# Editing a nanobody against the copper chaperone PCu(A)C

The target was the copper chaperone PCu(A)C from Hyphomicrobiales.

Target sequence, possibly one domain of the protein: MRNFIRILAASAALVYSSTAFAHEFSVGDIVINHPWTRATSPAAKVGGGYFEAVNNGTVDDRLVGASSPAASRVEIHKMEMADGIMKMRPVPDGMAIAGGDKIELAPGGYHLMLIDLTEPIREGDMVPVTLQFEMAGSVEVELVAGALGQAQSDHQGGSALSHDGED

Starting nanobody, numbered sequentially along the chain: QWQLVESGGGLVQAGGSLRLSCTASGFTISNHFVGWYRQTAGNEREWVAFIFPDGTTLYADSVKGRFTISRDNAKNTVYLQMNSLKPEDTAVYYCATIDYLRRGETSWGQGTPVTVSS

The predicted pose of the binder on its target:
């Protein structure tokens, strides 16, 4: 009489929260969580982009670039301390995401720079960004724009001044 | 023609407050990443606080909860509000910008001295 041991393979169904599902994006084994930005002042030429990317697969990947119709170009940058000075440097080789690992783009670390905005970002905007992964391919995400990061003067007179248009 | 001018430094007793200003001329400060740094005699400059074009702020651990960076776009000025000052905060304070459009060049002001007496 053979003893059959039934191994219950519990297929863990992926459960997405309703909030995360609405702003969660995926490509291959990469999941993009909580993509966000901030509103900019009316004269702003640059915006930021932030998110978490999780590699649920076993194949190593790399975030190698991004683009957006909202800007002339999108670059990956890193804030870091060097010799007591806060530096901001482009990361042209992108960010590695090993299988089973994650990366975070957040203020004070790695972030997207949306350079030469076509128009200001407003609170509540959904800013489209295409992320490019070396192995998984491309995914279009939407950055949810929050409020301007710091309460400012009631008068936006300084917003009429631009870096490139003033001497 | 492009200038950063710090002001507001001076002598203050420990526990007191002081507000530094960094006013830009020749460019729009709100399109730049702006930082405050400080330097004591014989030491390297130490980062203190940073403000992004979008108003996001960052602080060194040594000043969190005591110092606040802010910006007034109408006056083309960045401020450093320094509260609960300690003798260890005695330094020359510099503001600086990073212009990512110009190869990430850092531009410095001339500095404003702060002395905190015990």
């Amino acid at each position: 009489m053979r003893n059959f041991i039934r191994i219950l393979a519990a297929s863990a169904a992926l459960v997405y929260s309703s909030t995360a599902f609405a702003h969660e994006f995926s490509v291959g084994d990469i999941v993009i969580n909580h993509p966000w930005t901030r509103a900019t002042s009316p004269a702003a030429k640059v915006g930021g982009g932030y998110f978490e990317a999780v590699n649920n697969g076993t194949v190593d990947d790399r975030l190698v670039g991004a683009s957006s119709p909202a800007a002339s170009r999108v670059e990956i940058h890193k804030m870091e301390m060097a010799d007591g000075i806060m530096k901001m440097r482009p990361v042209p080789d992108g960010m590695a995401i090993a299988g089973g690992d994650k990366i975070e783009l957040a203020p004070g670390g790695y972030h997207l720079m949306l350079i030469d905005l076509t128009e200001p970002i407003r609170e509540g905007d959904m800013v489209p960004v295409t992320l490019q992964f070396e192995m998984a391919g491309s995914v279009e995400v939407e950055l949810v724009a929050g409020a301007l990061g710091q309460a400012q003067s009631d008068h936006q007179g300084g917003s009429a001044l631009s870096h490139d248009g003033e001497d | 023609q492009w200038q950063l001018v710090e002001s507001g430094g001076g002598l203050v007793q420990a526990g007191g407050s002081l507000r530094l200003s960094c006013t830009a001329s020749g460019f729009t400060i709100s399109n730049h990443f702006v930082g405050w740094y400080r330097q004591t005699a014989g030491n390297e400059r130490e980062w203190v606080a940073f403000i992004f074009p979008d108003g996001t702020t960052l602080y060194a651990d040594s000043v969190k909860g005591r110092f606040t960076i802010s910006r007034d776009n109408a006056k083309n000025t960045v401020y450093l509000q320094m509260n609960s000052l300690k003798p260890e905060d005695t330094a020359v304070y510099y503001c600086a910008t990073i212009d990512y459009l110009r190869r990430g060049e850092t531009s410095w002001g001339q500095g404003t001295p702060v002395t905190v007496s015990s």

All structures and outcomes here were predicted by computer, and none was measured in an experiment.

## Step 1: Gly26 to Arg

Changing Gly26 to Arg in the binder's CDR1 loop was computed to be neutral. Neither residue made a lasting contact with the target, so the added charge apparently had little to act on. The starting design remained the running best.

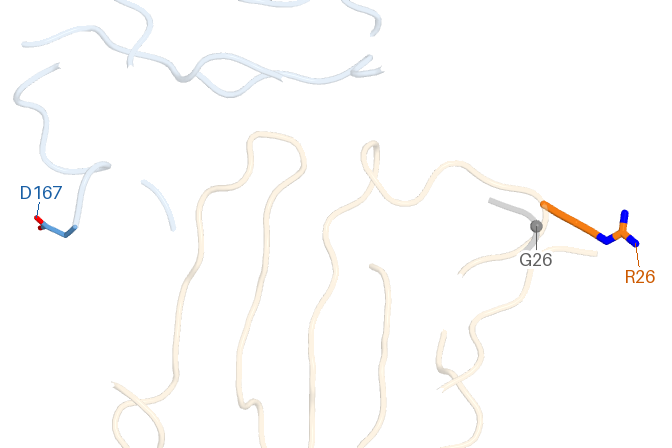
Gly26 to Arg, with the old residue in gray, the new side chain in orange and target Asp167 in blue. Throughout, dashed lines are the polar contacts of just the one model drawn; the description keeps to bonds found in a majority of the models.

## Step 2: Phe52 to Val

Phe52 to Val, in CDR2, was computed to be strongly unfavorable and was dropped. The phenylalanine ring had rested against target Met79 and Pro107. With valine, the binder could not be placed reliably, leaving no new contacts to interpret. The shorter side chain may have been unable to span that nonpolar patch.

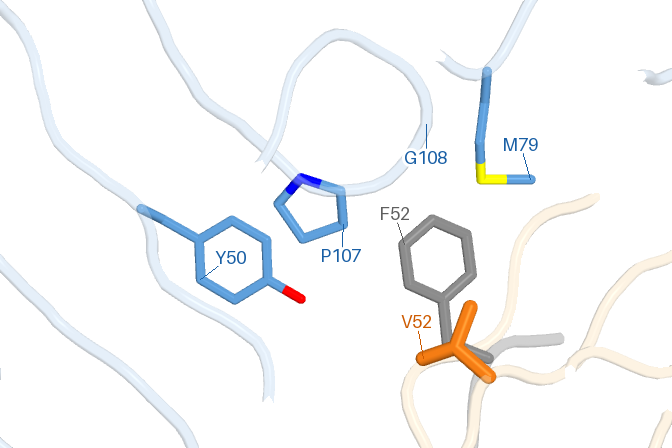
Phe52 to Val, shown with target Tyr50, Met79, Pro107 and Gly108.

## Step 3: Leu58 to Thr

Another CDR2 replacement, Leu58 to Thr, was also computed to be strongly unfavorable. Leucine had lain against target Met79 and Gly108, whereas threonine met Pro107. The binder shifted, and its Phe33 reached target Met79. A shorter, more polar residue probably covered this greasy surface less well, and leucine stayed.

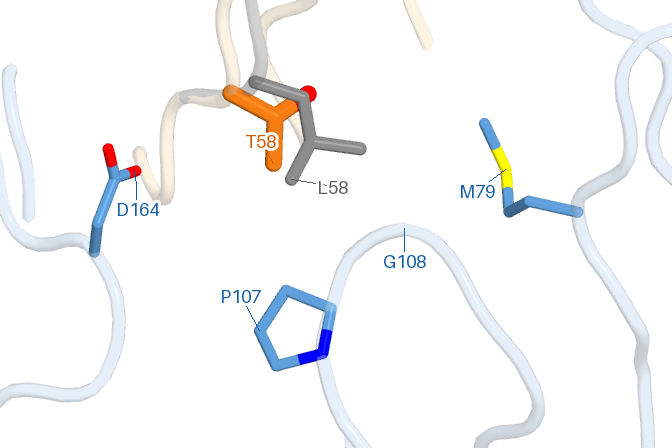
Leu58 to Thr, shown with target Met79, Pro107, Gly108 and Asp164.

## Step 4: Phe50 to Met

Phe50 to Met, in CDR2, was computed to be favorable and gave a new running best. Phenylalanine had touched only target Met79, while methionine reached both Met79 and Met86. Binder Phe33 also settled against target Met79. A flexible, nonpolar chain may fit among these methionines more easily than a rigid ring.

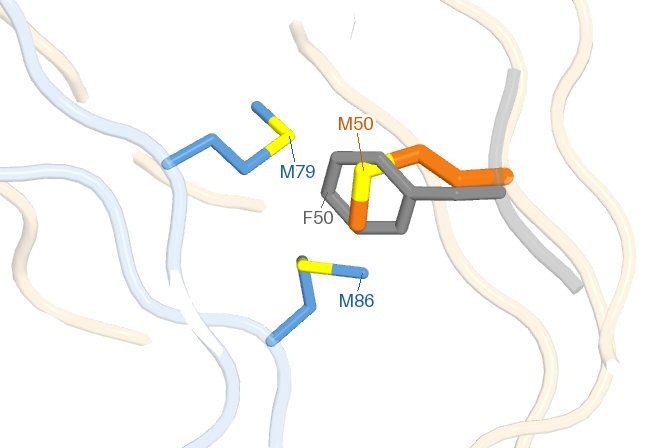
Phe50 to Met, shown with target Met79 and Met86.

## Step 5: Thr56 to Ile

The computed effect of Thr56 to Ile, in CDR2, was neutral, so threonine stayed. It had formed a hydrogen bond with target Arg38 and touched Pro107. Isoleucine gave up that bond but packed against target Trp36, Arg38, Tyr50 and Pro107.

As the binder moved, its Tyr100 gained contact with target Met88, and its Asp54 lost a backbone hydrogen bond to target Gly149. The extra packing and the lost bonds may have canceled out.

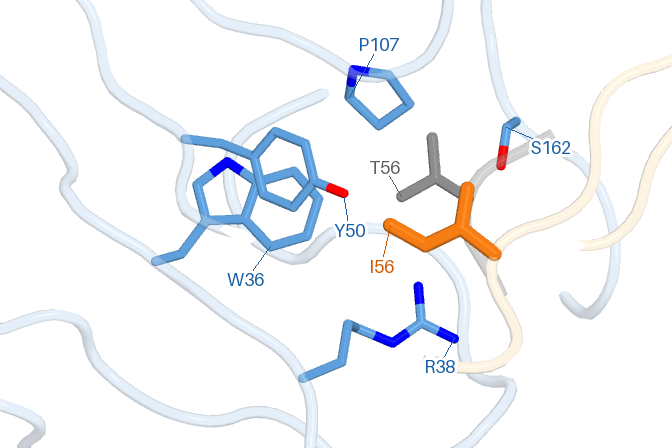
Thr56 to Ile, shown with target Trp36, Arg38, Tyr50 and Pro107.

## Step 6: Ser30 to Thr

In CDR1, Ser30 to Thr was computed to make little difference and was not kept. Serine had only grazed target Ser41. Threonine leaned on target Ala44, as did the neighboring binder Asn31, but this extra contact was apparently too modest to matter.

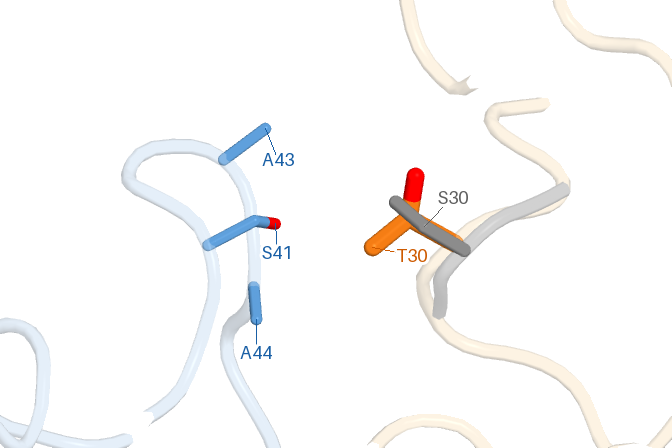
Ser30 to Thr, shown with target Ser41, Ala43 and Ala44.

## Step 7: Gly55 to Leu

Gly55 to Leu, in CDR2, was likewise computed to be neutral, leaving the running best unchanged. Glycine had skimmed target Leu148, Gly149 and Gln150, and leucine made fuller contact with the first two. The contacts do not explain why this brought no benefit.

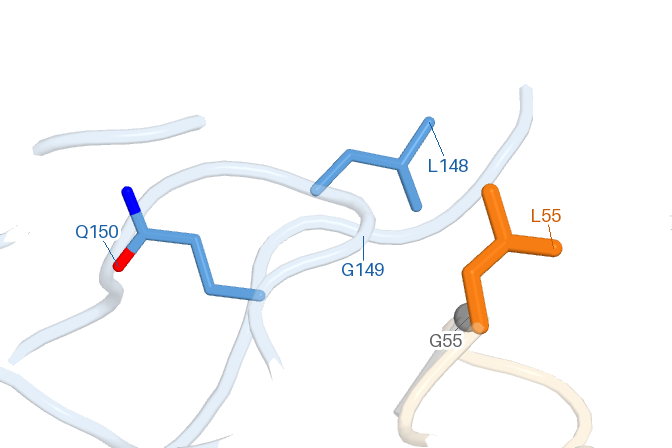
Gly55 to Leu, shown with target Leu148, Gly149 and Gln150.

## Step 8: Leu58 to Gln

The CDR2 replacement Leu58 to Gln was computed to be strongly unfavorable and was discarded. In the running best, leucine only brushed target Met79, Pro107 and Gly108, and glutamine kept just the latter two light contacts. The binder shifted, bringing its Tyr100 onto target Met88 but breaking the backbone hydrogen bond between its framework Trp47 and target Gly84.

Both polar replacements at position 58 had now moved the binder. This suggests that leucine helped set the binder's orientation, even with little direct contact.

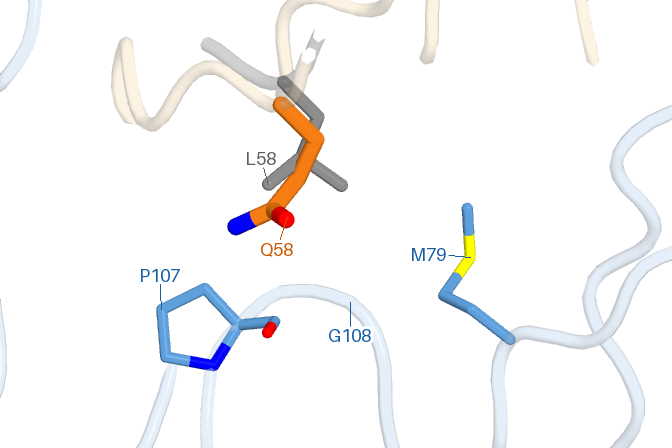
Leu58 to Gln, shown with target Met79, Pro107 and Gly108.

## Step 9: Ser30 to Val

Ser30 to Val, in CDR1, was computed to be favorable and joined Met50 in the running best. Where serine had hardly reached target Ser41, valine nestled against Ala43 and Ala44. The binder's framework Asn73 also gained a hydrogen bond to target Ser41.

Valine resembles the threonine of step 6 in shape but carries a methyl group in place of the hydroxyl. That fully nonpolar surface probably suited the two alanines better.

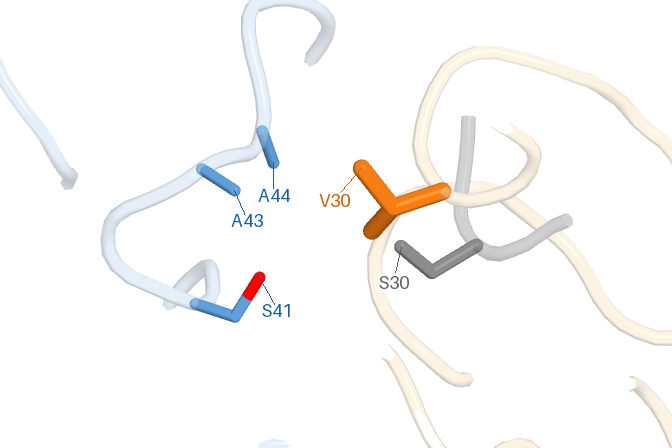
Ser30 to Val, shown with target Ser41, Ala43 and Ala44.

## Step 10: Pro53 to Asn, Asp54 to Trp, Thr57 to Ser and Tyr100 to Phe

This step combined Pro53 to Asn, Asp54 to Trp and Thr57 to Ser in CDR2 with Tyr100 to Phe in CDR3. The set was computed to be unfavorable and was not carried forward.

Asn53 exchanged proline's packing against target Val46 for a hydrogen bond to its backbone. Trp54 kept aspartate's contacts with target Arg38, Tyr50 and Gly149 and added Val46, Gly47, Gly48, His111 and Met113. Ser57 lost threonine's faint contact with target Ser153. Phe100 retained target Met113 and gained Met88, but let go of Val46 and Ile115.

The binder also shifted. Its Leu58 met target Gly108, and its Glu44 moved away from the like-charged target Asp83. However, binder Met50 lost target Met79, and binder Phe52 lost target Pro107. The lost packing may have outweighed the gains, though no single replacement can be blamed.

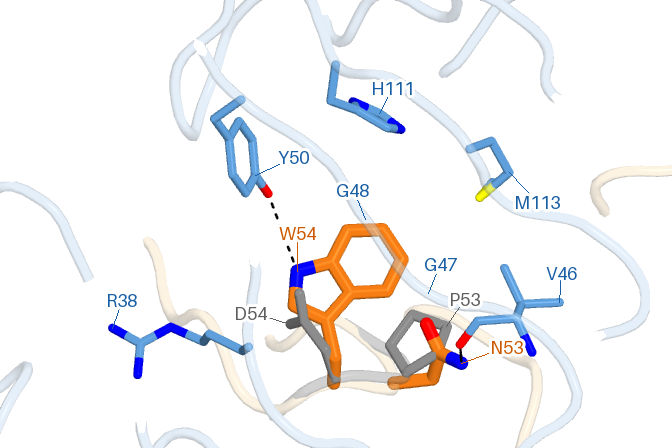
Asp54 to Trp and Pro53 to Asn, shown with target Arg38, Val46, Tyr50, His111 and Met113.

## Step 11: Met50 to Leu

Met50 to Leu, in CDR2, was computed to be neutral, so methionine remained. The binder moved, and leucine kept the contact with target Met79 but not Met86. Reaching Met86 was therefore probably not the whole explanation for step 4. Trading the ring for a non-aromatic, nonpolar chain may have mattered more.

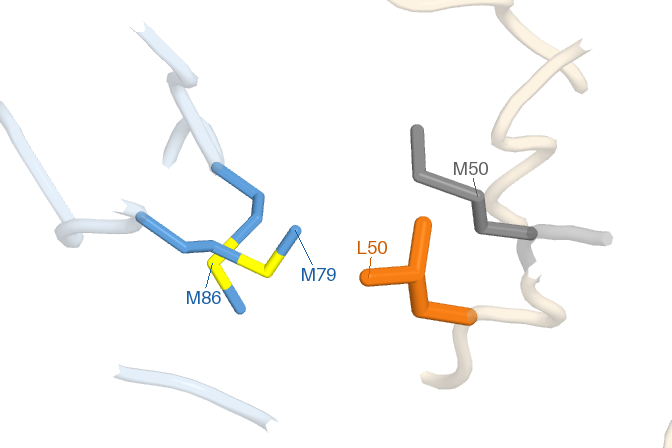
Met50 to Leu, shown with target Met79 and Met86.

## Step 12: Phe52 to Pro

The computed outcome of Phe52 to Pro, in CDR2, was unfavorable, and phenylalanine stayed. Proline lost the ring's contacts with target Met79 and Pro107 and formed no stable ones of its own. In the shifted complex, binder Leu58 pressed against target Met79 and Gly108, apparently without making up for the loss.

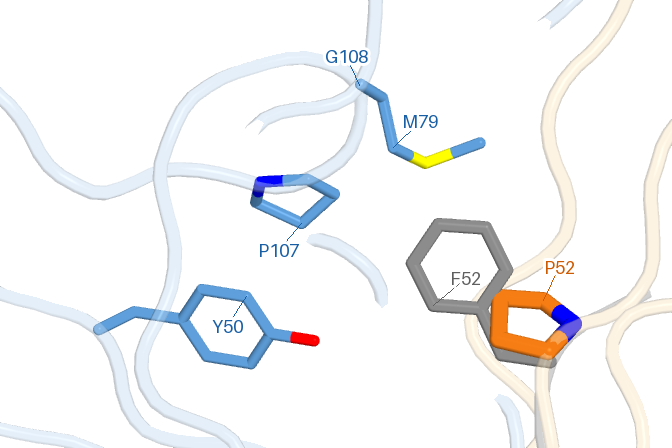
Phe52 to Pro, shown with target Tyr50, Met79, Pro107 and Gly108.

## Step 13: Phe52 to Leu

At the same position, Phe52 to Leu was computed to be unfavorable and was dropped too. Leucine left target Met79 and Pro107 and merely brushed target Tyr50. The binder shifted, and its Glu44 no longer sat near target Asp83, but any relief of repulsion was not enough. Valine, proline and leucine had all fallen short, suggesting that this site needed reach as well as nonpolar character.

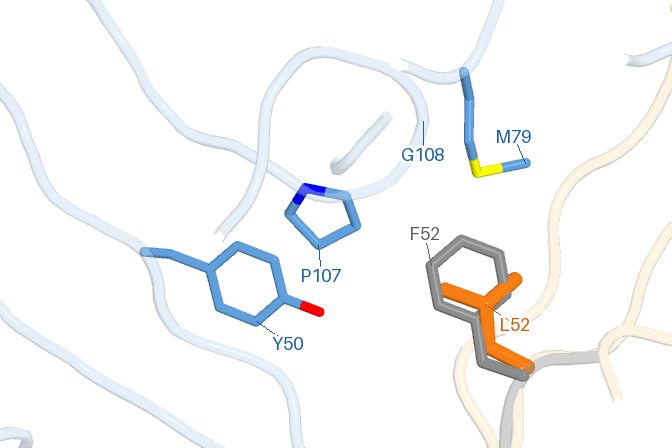
Phe52 to Leu, shown with target Tyr50, Met79, Pro107 and Gly108.

## Step 14: Asp54 to Leu

Asp54 to Leu, in CDR2, was computed to be strongly unfavorable, so aspartate was retained. Leucine preserved the packing against target Arg38 and the backbone hydrogen bond with Gly149, and added contacts with Thr40, Gly47 and Gly48. Binder Glu44 again moved clear of target Asp83.

However, the hydrogen bond to target Tyr50 disappeared, along with the negative charge beside Arg38. In this design, those polar features were probably worth more than the added packing.

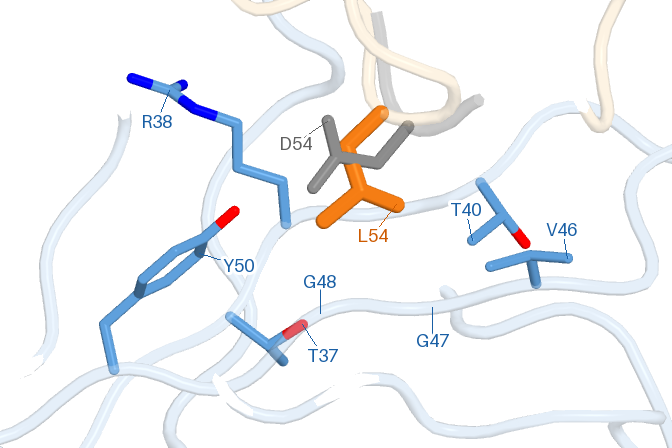
Asp54 to Leu, shown with target Arg38, Thr40, Gly47, Gly48 and Tyr50.

## Step 15: Pro53 to Ile, Tyr100 to Pro, Leu101 to Arg and Arg103 to Gly

Pro53 to Ile in CDR2 came with Tyr100 to Pro, Leu101 to Arg and Arg103 to Gly in CDR3. Together they were computed to be favorable, and all four entered the running best.

Ile53 kept proline's contact with target Val46. Pro100 covered target Val46, Met88 and Met113, where tyrosine had covered Val46, Met113 and Ile115. Leu101 had only grazed target Arg73, but Arg101 formed a backbone hydrogen bond with it and lay against target Val46 and Ile115. Gly103 lightly touched target Met88, Arg89 and Pro90, where arginine had made no lasting contact.

The binder shifted, and its Asp54 formed a salt bridge with target Arg38. Its Phe52 traded target Met79 for Gly108, and its Thr56 left target Pro107. Compact proline and arginine's long hydrocarbon stem may have covered the nonpolar surface better as a pair, but the credit belongs to the whole set.

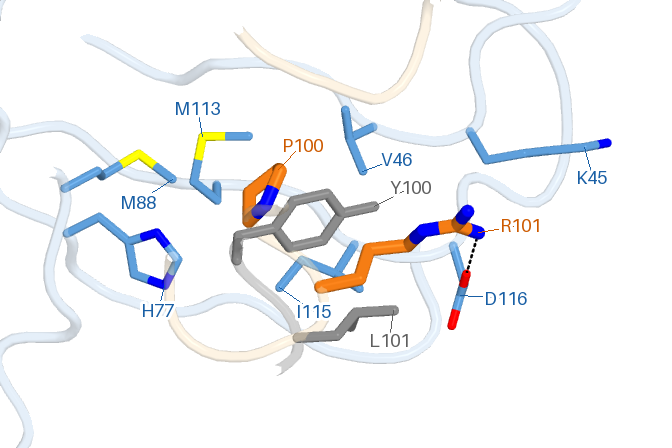
Tyr100 to Pro and Leu101 to Arg, shown with target Val46, Met88, Met113 and Ile115.

## Step 16: Phe33 to His, Phe52 to Met, Asp54 to Leu and Gly55 to Asn

Phe33 to His in CDR1 was combined with Phe52 to Met, Asp54 to Leu and Gly55 to Asn in CDR2. The result was computed to be neutral, and the running best stood.

His33 kept target Met79 and Met88 but lost Met113, while Met52 kept target Pro107 but lost Gly108. Leu54 exchanged the salt bridge with target Arg38 for a backbone hydrogen bond, touched Arg38 and Thr40, and held the backbone bond to Gly149. Where glycine had made only glancing contact, Asn55 met target Leu148, Gly149 and Ala151 and hydrogen-bonded to the Gly149 backbone. Binder Asn31, Thr56 and Ser70 gained contacts with target Val46, Pro107 and Gln152, respectively.

Asp54 to Leu had been very costly alone in step 14. Its new surroundings may have compensated, though the separate contributions cannot be untangled.

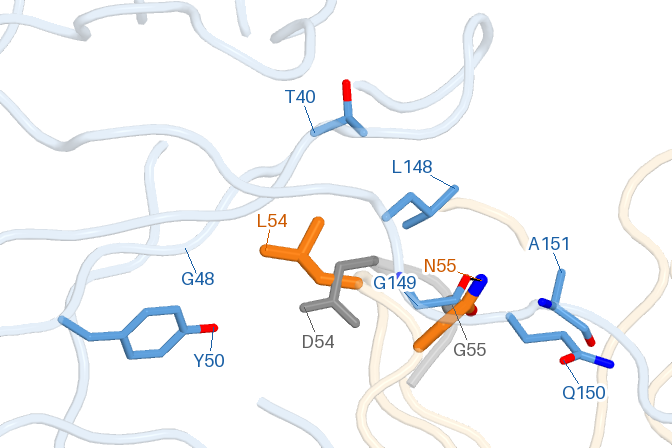
Asp54 to Leu and Gly55 to Asn, shown with target Thr40, Leu148, Gly149, Gln150 and Ala151.

## The best design overall

The design from step 15 was the overall best, computed to be far more favorable than the start, with a confidently predicted interface. It carried Ser30 to Val, Phe50 to Met, Pro53 to Ile, Tyr100 to Pro, Leu101 to Arg and Arg103 to Gly.

Final sequence: QWQLVESGGGLVQAGGSLRLSCTASGFTIVNHFVGWYRQTAGNEREWVAMIFIDGTTLYADSVKGRFTISRDNAKNTVYLQMNSLKPEDTAVYYCATIDPRRGGETSWGQGTPVTVSS

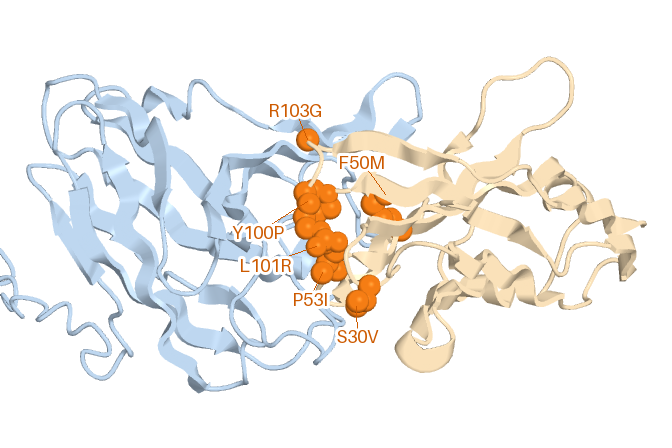
The final complex, with the target in pale blue, the binder in pale orange and the side chains that differ from the start as orange spheres.

## What this target wants from a binder

The predictions favored nonpolar coverage of the target's methionine-rich face. Binder Phe33, Trp47, Met50, Ile98 and Pro100 together covered target Met79, Met81, Met86, Met88 and Met113, while framework Tyr37 and Trp108 met target Ile85. At binder position 50, methionine did better than phenylalanine, and leucine did about as well as methionine.

Around that core, they favored a small nonpolar residue, valine, at binder position 30 against target Ala43 and Ala44. Binder Ile53, Pro100 and Arg101 surrounded target Val46, although they were favored only as a group that included Gly103. Polar anchors completed the modelled interface: binder Asp54 paired with target Arg38 and Gly149, and binder Asn31, Tyr37 and Asn73 hydrogen-bonded to target Lys45, Met86 and Ser41, respectively.

The predictions argued against shrinking binder Phe52 to valine, proline or leucine, making Leu58 polar, or changing Asp54 to Leu on its own. Larger side chains at binder positions 26, 55 and 56 brought no clear gain, so added contact alone was not enough to improve a design.